# Review of a nanobody against prophage pi2 protein 38

The binder covers a largely acidic helix, the loop after it and a short strand on prophage pi2 protein 38 from Lactobacillales. A few nonpolar side chains lie among the charged ones. All structures and outcomes here are computed, not measured.

Target sequence: MNISELRETLGTLDIPVRYRAFNVGEVPGLPYLLYYTTDNQGTLKADNHNYAKVYNLTLELYSEEKDLELEEKLEALLDMNNIEYDTFESYLDTESMYEVAYDITI

Starting nanobody (VHH): QVQLQESGGGLVQPGGSLRLSCAASGRLSDIYGMSWFRQAPGKEREFVATALWSGDEKFYADSVQGRFTVSRDNAKNTVYLQMNSLKPEDTAVYYCAIKLRESSYSVQTYWGQGTQVTVSS

The predicted pose of the binder on its target:
């Protein structure tokens, strides 16, 4: 799966999705999702296959209240595409919202 | 601390049906997802089906859509996979997986031991 396919898949959540940041003055109401690459990779997977490009990404899900149903939907989309993930949750006091970060490799 | 027991696998002819069960026991606070995966010989483990815990939505892999039905019984902490119209390509070890949020920092996945499903004439 490439980044363009990932963006299309994330779009099925029916919430705003953007790479890294929304444009100034265009930040949507909660919830929304950001994604971005976390390092530059042209890395080979060495397990007896041809060259494959690997992307390390972070997905950041933002919501006003804890939204377990939305989190389950995102995780189900990752599962459906056989993407493993690690999560980290924060509450952003100054913004009064939850952030759930997903570290993935595609 | 969490234990999963799959059952219901076996040998069946093409076109047949099986119903798998997965019962969870142990420390089950904060369960928020139960899913089915499968692994055929020489293949990577792949997603089969999930039932969302909080919203009753269900998702299926394209290869099983319309043939398999996932359901759950929250009182028994059990998830079921009804498999109809089975094909030889469905032959695999089927694993139950549950997701627990053990802290605000991580989601942990626990796997069962697997149950063999063999579709063969």
């Amino acid at each position: 799966m490439n980044i363009s396919e990932l963006r299309e898949t994330l779009g099925t959540l029916d919430i705003p999705v953007r790479y890294r940041a929304f444009n100034v003055g265009e930040v949507p109401g909660l919830p929304y999702l950001l994604y971005y690459t976390t390092d530059n990779q042209g890395t080979l997977k060495a397990d007896n296959h041809n060259y494959a490009k690997v992307y390390n990404l972070t997905l950041e899900l933002y919501s006003e209240e804890k939204d377990l149903e939305l989190e389950e939907k995102l995780e189900a989309l990752l599962d459906m595409n056989n993407i493993e993930y690690d999560t980290f949750e924060s509450y952003l006091d100054t913004e009064s919202m939850y952030e759930v970060a997903y570290d993935i490799t595609i | 601390q969490v234990q999963l027991q799959e059952s219901g696998g076996g040998l069946v002819q093409p076109g047949g049906s099986l119903r798998l069960s997965c019962a969870a026991s142990g420390r089950l606070s904060d369960i928020y997802g139960m899913s089915w995966f499968r692994q055929a010989p020489g293949k990577e483990r792949e997603f089969v089906a999930t039932a969302l815990w909080s919203g009753d939505e269900k998702f299926y892999a394209d290869s099983v859509q319309g043939r398999f039905t996932v359901s759950r019984d929250n009182a028994k902490n059990t998830v079921y996979l009804q498999m109809n119209s089975l094909k030889p390509e469905d032959t695999a070890v089927y694993y139950c997986a549950i997701k627990l949020r053990e802290s605000s920092y991580s989601v942990q996945t626990y796997w069962g031991q697997g149950t063999q499903v063999t579709v063969s004439s």

Numbering is sequential along each chain and follows no antibody scheme. Each step makes one or more substitutions in the baseline, the best design so far, and is compared with it.

Step 1. The predicted verdict on F59P/R101Y/S106Q is that it strongly destabilizes binding. In the baseline, binder Phe59 rests on target Ala76 and Met80, binder Arg101 forms a salt bridge with target Glu71, and binder Ser106 grazes target Thr87. The variant cannot be placed reliably, so its contacts are unknown. Losing the ring or the charge could be responsible, and the starting design stays.

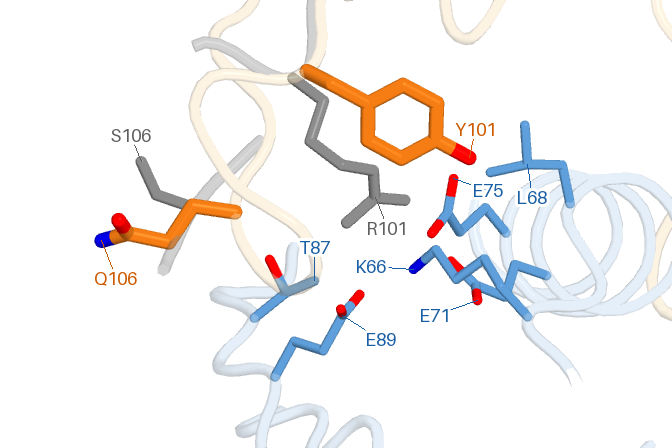
R101Y and S106Q laid onto the earlier pose near target Lys66, Leu68, Glu71, Glu75, Thr87 and Glu89, with old side chains gray, new ones orange and target residues blue. Throughout, dashed lines are the polar contacts of just the one model drawn; a bond that most other predictions lack is treated as absent in the text.

Step 2. Computationally, the binder carrying S104D binds comparably to the baseline. Ser104 in CDR3 shares a backbone hydrogen bond with target Glu89, whereas aspartate only brushes that residue. The lost bond has no evident cost, and the baseline is unchanged.

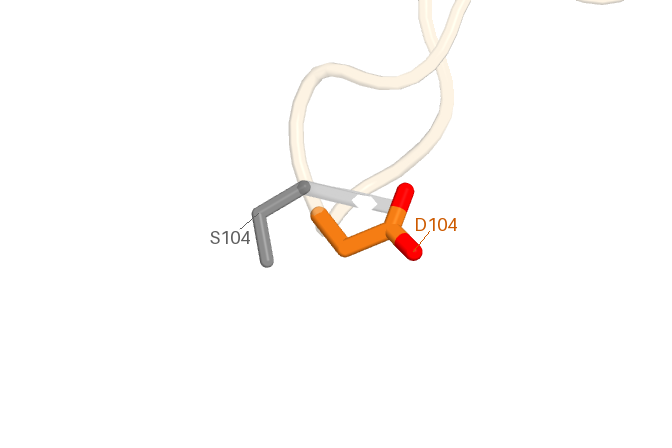
S104D, with no target residue close enough to draw.

Step 3. S104N has a roughly neutral predicted influence on binding. Like aspartate, asparagine trades the backbone bond to target Glu89 for a glancing contact. The similar results for acid and amide suggest that charge matters little here. The binder keeps Ser104.

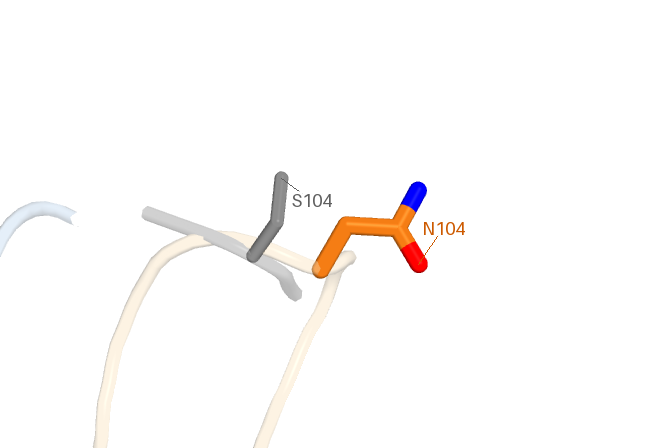
S104N, with no target residue within drawing range.

Step 4. According to the prediction, W53R/G55S/V107T makes the binder better at holding the target. In CDR2, Arg53 keeps the backbone hydrogen bond to target Glu72, and Ser55, like glycine, hardly reaches target Glu69. In CDR3, Thr107 keeps the backbone bond to target Thr87 but loses valine's packing there. A positive charge near the acidic helix may help, though no substitution is tested alone. All three enter the baseline.

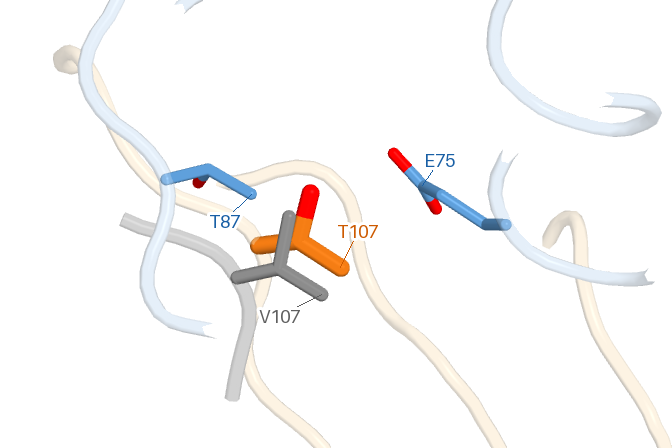
V107T beside target Glu75 and Thr87.

Step 5. Per the model, S106T probably leaves recognition of the target intact. Either side chain at this CDR3 position only skims target Thr87. Nearby, binder Thr107 gains a hydrogen bond to target Thr87, while binder Arg101 loses its packing on target Leu68. These shifts may offset each other, and serine stays.

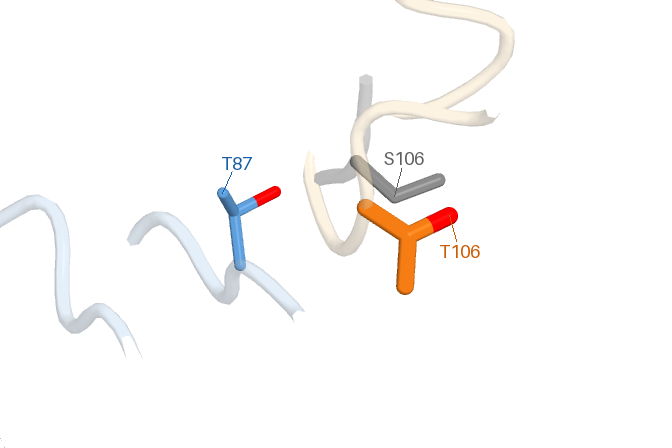
S106T beside target Thr87.

Step 6. Swapping in F59V is expected to leave a weaker binder. Phe59 in CDR2 spans target Ala76 and Met80, but valine reaches only Met80. Binder Arg101 also loses contact with target Leu68. The smaller side chain probably covers too little of the helix's nonpolar patch, and phenylalanine is retained.

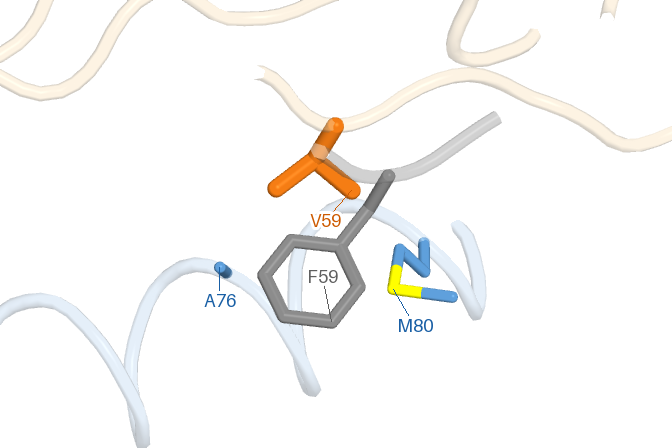
F59V beside target Ala76 and Met80.

Step 7. For S55D/E57Y/K99F, the computed verdict is a large loss of binding. The set removes the charges behind two salt bridges, binder Glu57 to target Lys73 and binder Lys99 to target Asp79, and puts an acid near target Glu69. Any of these could hurt, but no dependable pose emerges and their effects cannot be separated. The baseline stands.

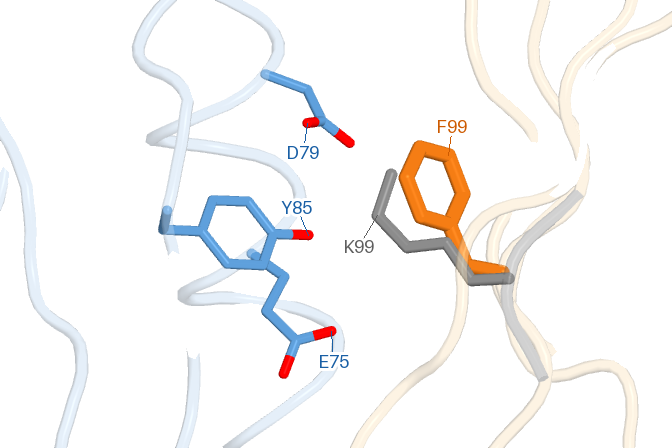
K99F laid onto the earlier pose near target Glu75, Asp79 and Tyr85.

Step 8. In the calculation, the binder carrying S55H binds less favorably than the baseline. Serine's faint contact with target Glu69 gives way to a histidine with no consistent partner, while binder Leu52 gains packing on target Lys73. These small changes do not clearly explain the decline, and the binder keeps Ser55.

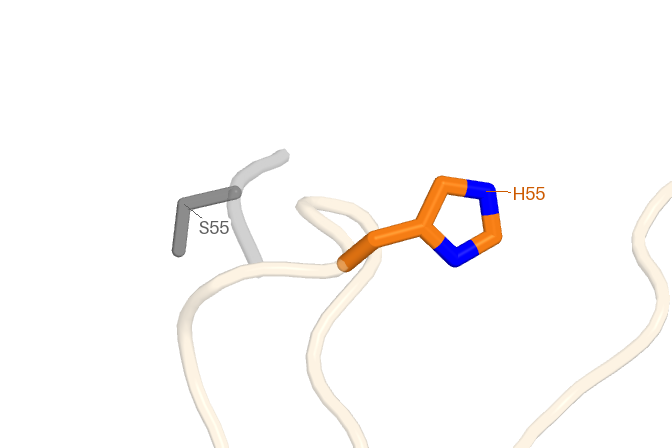
S55H, with the old binder laid onto the new pose and no target residue close enough to draw.

Step 9. Y105K in CDR3 is predicted to favor binding. Tyrosine lies against target Phe88 and Glu89, while lysine in this model keeps the packing and backbone hydrogen bond with Glu89 alone. Binder Tyr32 also gains contact with target Leu68 and loses its hydrogen bond to target Glu75. Lysine's charge plausibly suits the acidic surroundings, although no salt bridge appears. Lys105 joins the baseline.

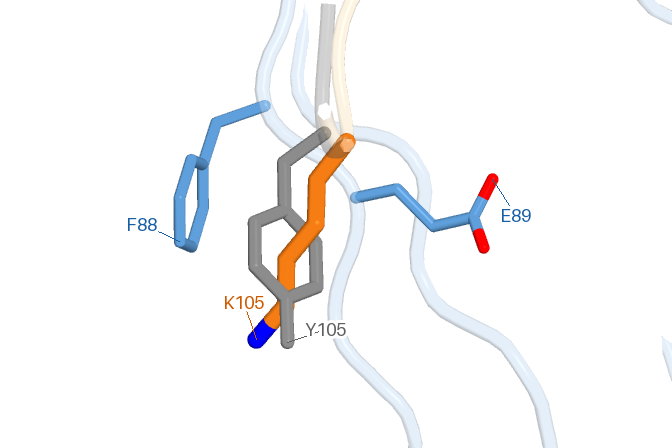
Y105K beside target Phe88 and Glu89.

Step 10. The prediction has S54V/F59A/K99R making the binder worse at holding the target. Binder Val54 packs more widely on the helix but lacks serine's side-chain hydrogen bond to target Glu72. Binder Ala59 keeps target Met80 and loses Ala76, as valine does in step 6. Binder Arg99 preserves the bonds to target Asp79 and Tyr85 and adds packing on the latter. The missing hydroxyl or ring may outweigh the gains, and the set is dropped.

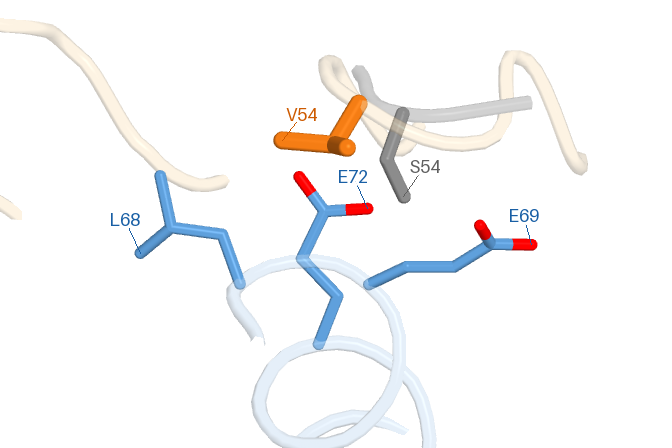
S54V beside target Leu68, Glu69 and Glu72.

Step 11. Per the model, K58R probably enhances recognition of the target. Neither lysine nor arginine at this CDR2 position makes a lasting target contact, and the charge is the same, so the contacts do not explain the gain. Arg58 is carried forward.

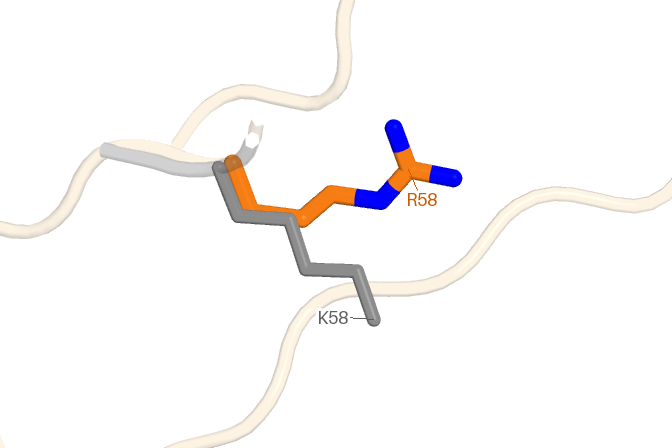
K58R, with no target residue near enough to show.

Step 12. Introducing S106K leaves the nanobody a weaker predicted binder. Lysine, like serine, only grazes target Thr87 and forms no salt bridge. The contacts offer no cause, but the result suggests that positive charge does not help everywhere on this acidic surface. The baseline keeps Ser106.

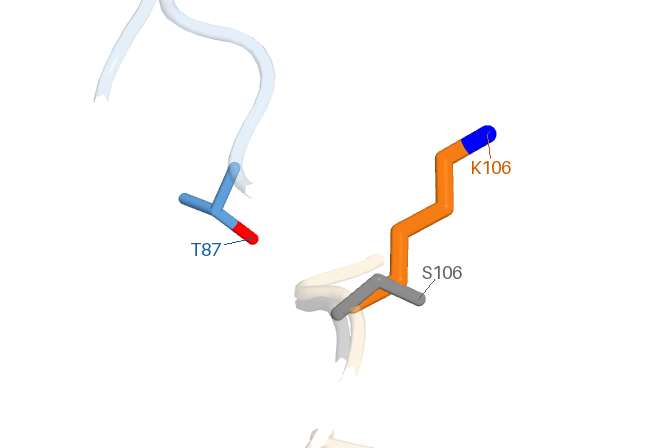
S106K beside target Thr87.

Step 13. The modelled verdict on K105F is that it destabilizes binding. In the current baseline, binder Lys105 lies against target Phe88 and shares a backbone hydrogen bond with target Glu89. Phenylalanine keeps both and adds packing on Glu89, so the lost charge is a likelier cause than lost contact. Lysine stays.

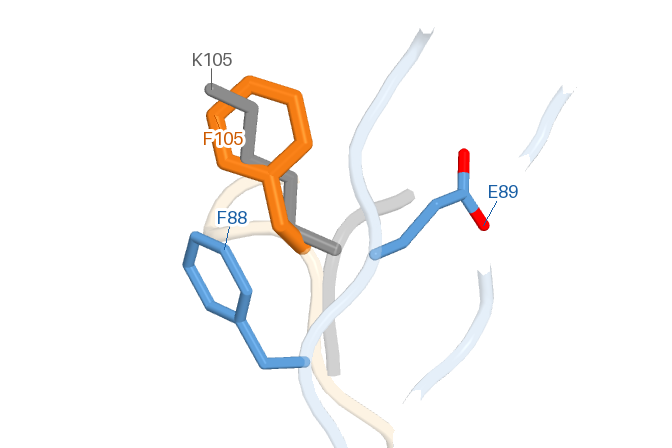
K105F beside target Phe88 and Glu89.

Step 14. Computationally, the binder carrying Y32F/S55R/R101H binds far less favorably than the baseline. Binder His101 still touches target Leu68 but lacks arginine's salt bridges to target Glu71 and Glu75. Binder Phe32 loses target Leu68, and binder Arg55 finds no steady partner. Target Glu72 gains a salt bridge with binder Arg53 but loses its bonds to the backbone of binder Gly33 and Arg53. The bridges lost at position 101 are a plausible cause among several, and none of the set is kept.

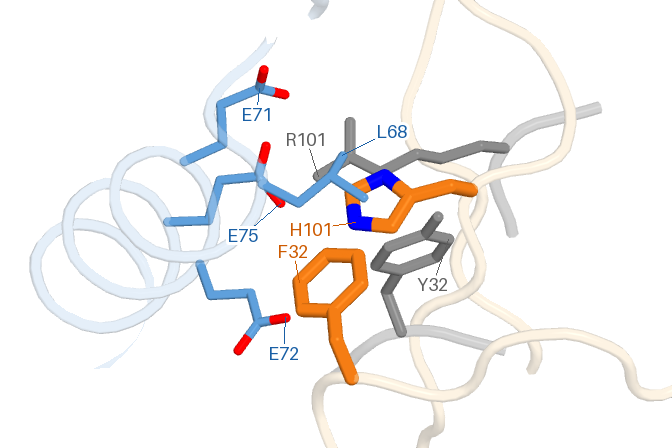
R101H and Y32F beside target Leu68, Glu71, Glu72 and Glu75.

Step 15. K105L is predicted to strongly disfavor binding. Leucine keeps the backbone bond to target Glu89 but no longer rests on target Phe88, and binder Gly33 loses its bond to target Glu72. Giving up both charge and packing may explain why leucine fares worse than phenylalanine. The baseline is unchanged.

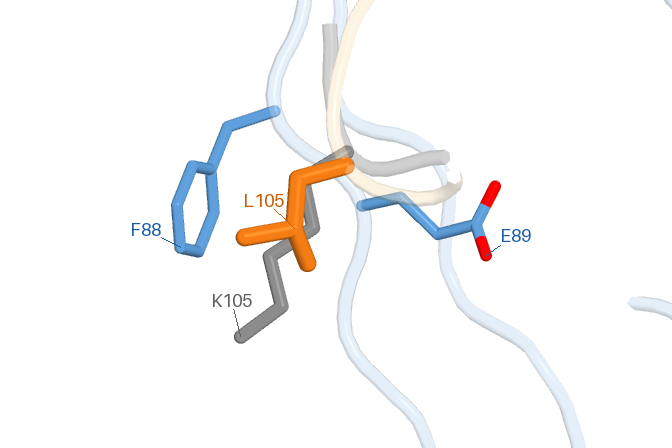
K105L beside target Phe88 and Glu89.

Step 16. According to the prediction, S35E/S54P/R101Y makes the binder much worse at holding the target. The variant has no trustworthy pose, so explanations rest on the old contacts. Glu35 in CDR1 would bring an acid near target Asp79, binder Pro54 lacks the hydroxyl and backbone NH that can bond to target Glu72, and binder Tyr101 cannot form salt bridges with target Glu71 and Glu75. The set is discarded.

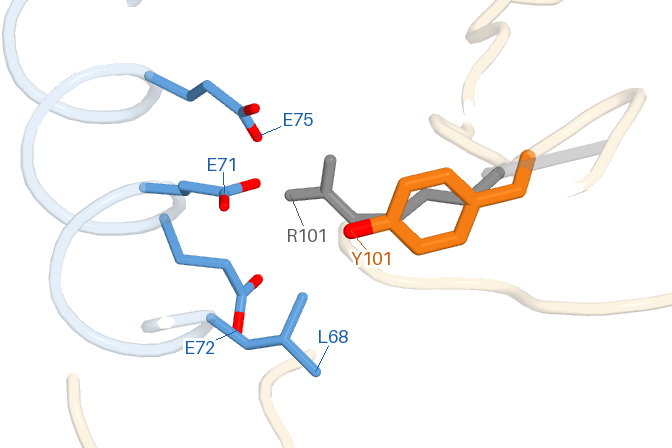
R101Y laid onto the earlier pose near target Leu68, Glu71, Glu72 and Glu75.

Step 17. Per the model, L52N probably impairs recognition severely. Asparagine in CDR2 still lies against target Glu72, but binder Gly33 loses its bond to that residue and binder Glu57 loses its salt bridge to target Lys73. New contacts between binder Thr107 and target Thr87 do not compensate. Leucine's nonpolar bulk may hold the neighboring loops in position, and it is retained.

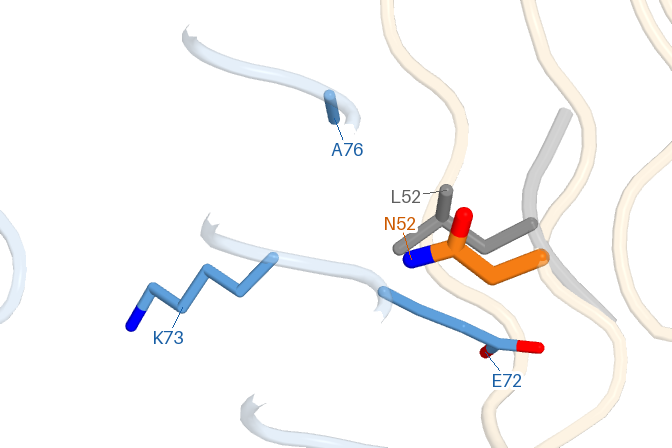
L52N beside target Glu72, Lys73 and Ala76.

Step 18. Swapping in K105Y is expected to leave a weaker binder. The restored tyrosine matches lysine's packing on target Phe88 and its backbone bond to target Glu89. This agrees with step 9 and again points to charge as the likely difference. The binder keeps Lys105.

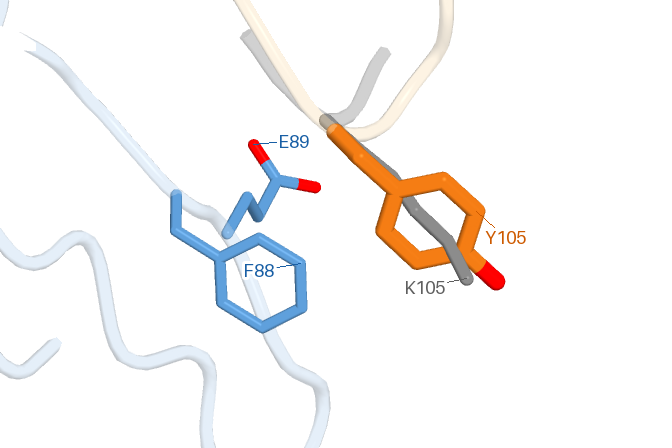
K105Y beside target Phe88 and Glu89.

The best design overall is the baseline from step 11, carrying W53R/G55S/K58R/Y105K/V107T. Its predicted binding is far better than that of the starting design, and its interface is modelled with moderate confidence.

Final sequence: QVQLQESGGGLVQPGGSLRLSCAASGRLSDIYGMSWFRQAPGKEREFVATALRSSDERFYADSVQGRFTVSRDNAKNTVYLQMNSLKPEDTAVYYCAIKLRESSKSTQTYWGQGTQVTVSS

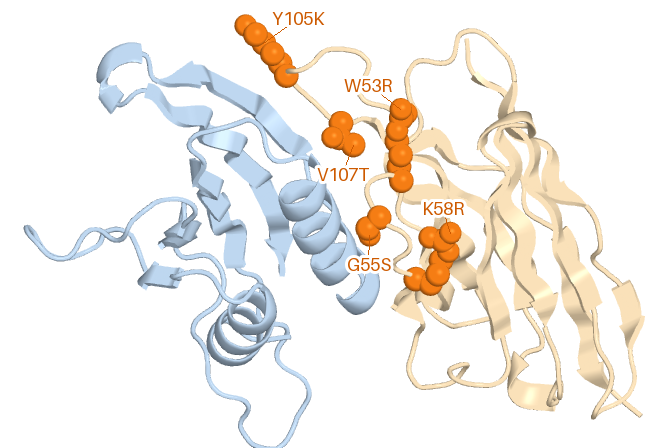
The whole final complex, with the target pale blue, the binder pale orange and side chains that differ from the start as orange spheres.

The predictions favor a binder that meets the target's acids with long, positive side chains at particular CDR3 positions: Lys99 for target Asp79, Arg101 for target Glu71 and Glu75, and Lys105 beside target Phe88 and Glu89. The evidence is firmest at 105, where lysine outperforms tyrosine, phenylalanine and leucine. Positions 99 and 101 change only alongside others, so their importance is inferred.

In CDR2, the predictions favor nonpolar Leu52 against target Glu72 and a large ring at 59 across target Ala76 and Met80. Target Glu72 also takes hydrogen bonds from binder Ser54 and the backbone of binder Gly33 and Arg53, while binder Glu57 pairs with target Lys73. Framework Phe37 and Phe47 cover target Asp79, though neither is varied. Binder Arg58 is favored for no visible reason, and Arg53, Ser55 and Thr107 are supported only as a group.

On the binder, position 104 tolerates aspartate or asparagine and 106 tolerates threonine, without predicted gain. The predictions argue against shrinking 59, placing asparagine at 52, histidine at 55 or lysine at 106, and replacing the charged interface residues with aromatic or nonpolar ones.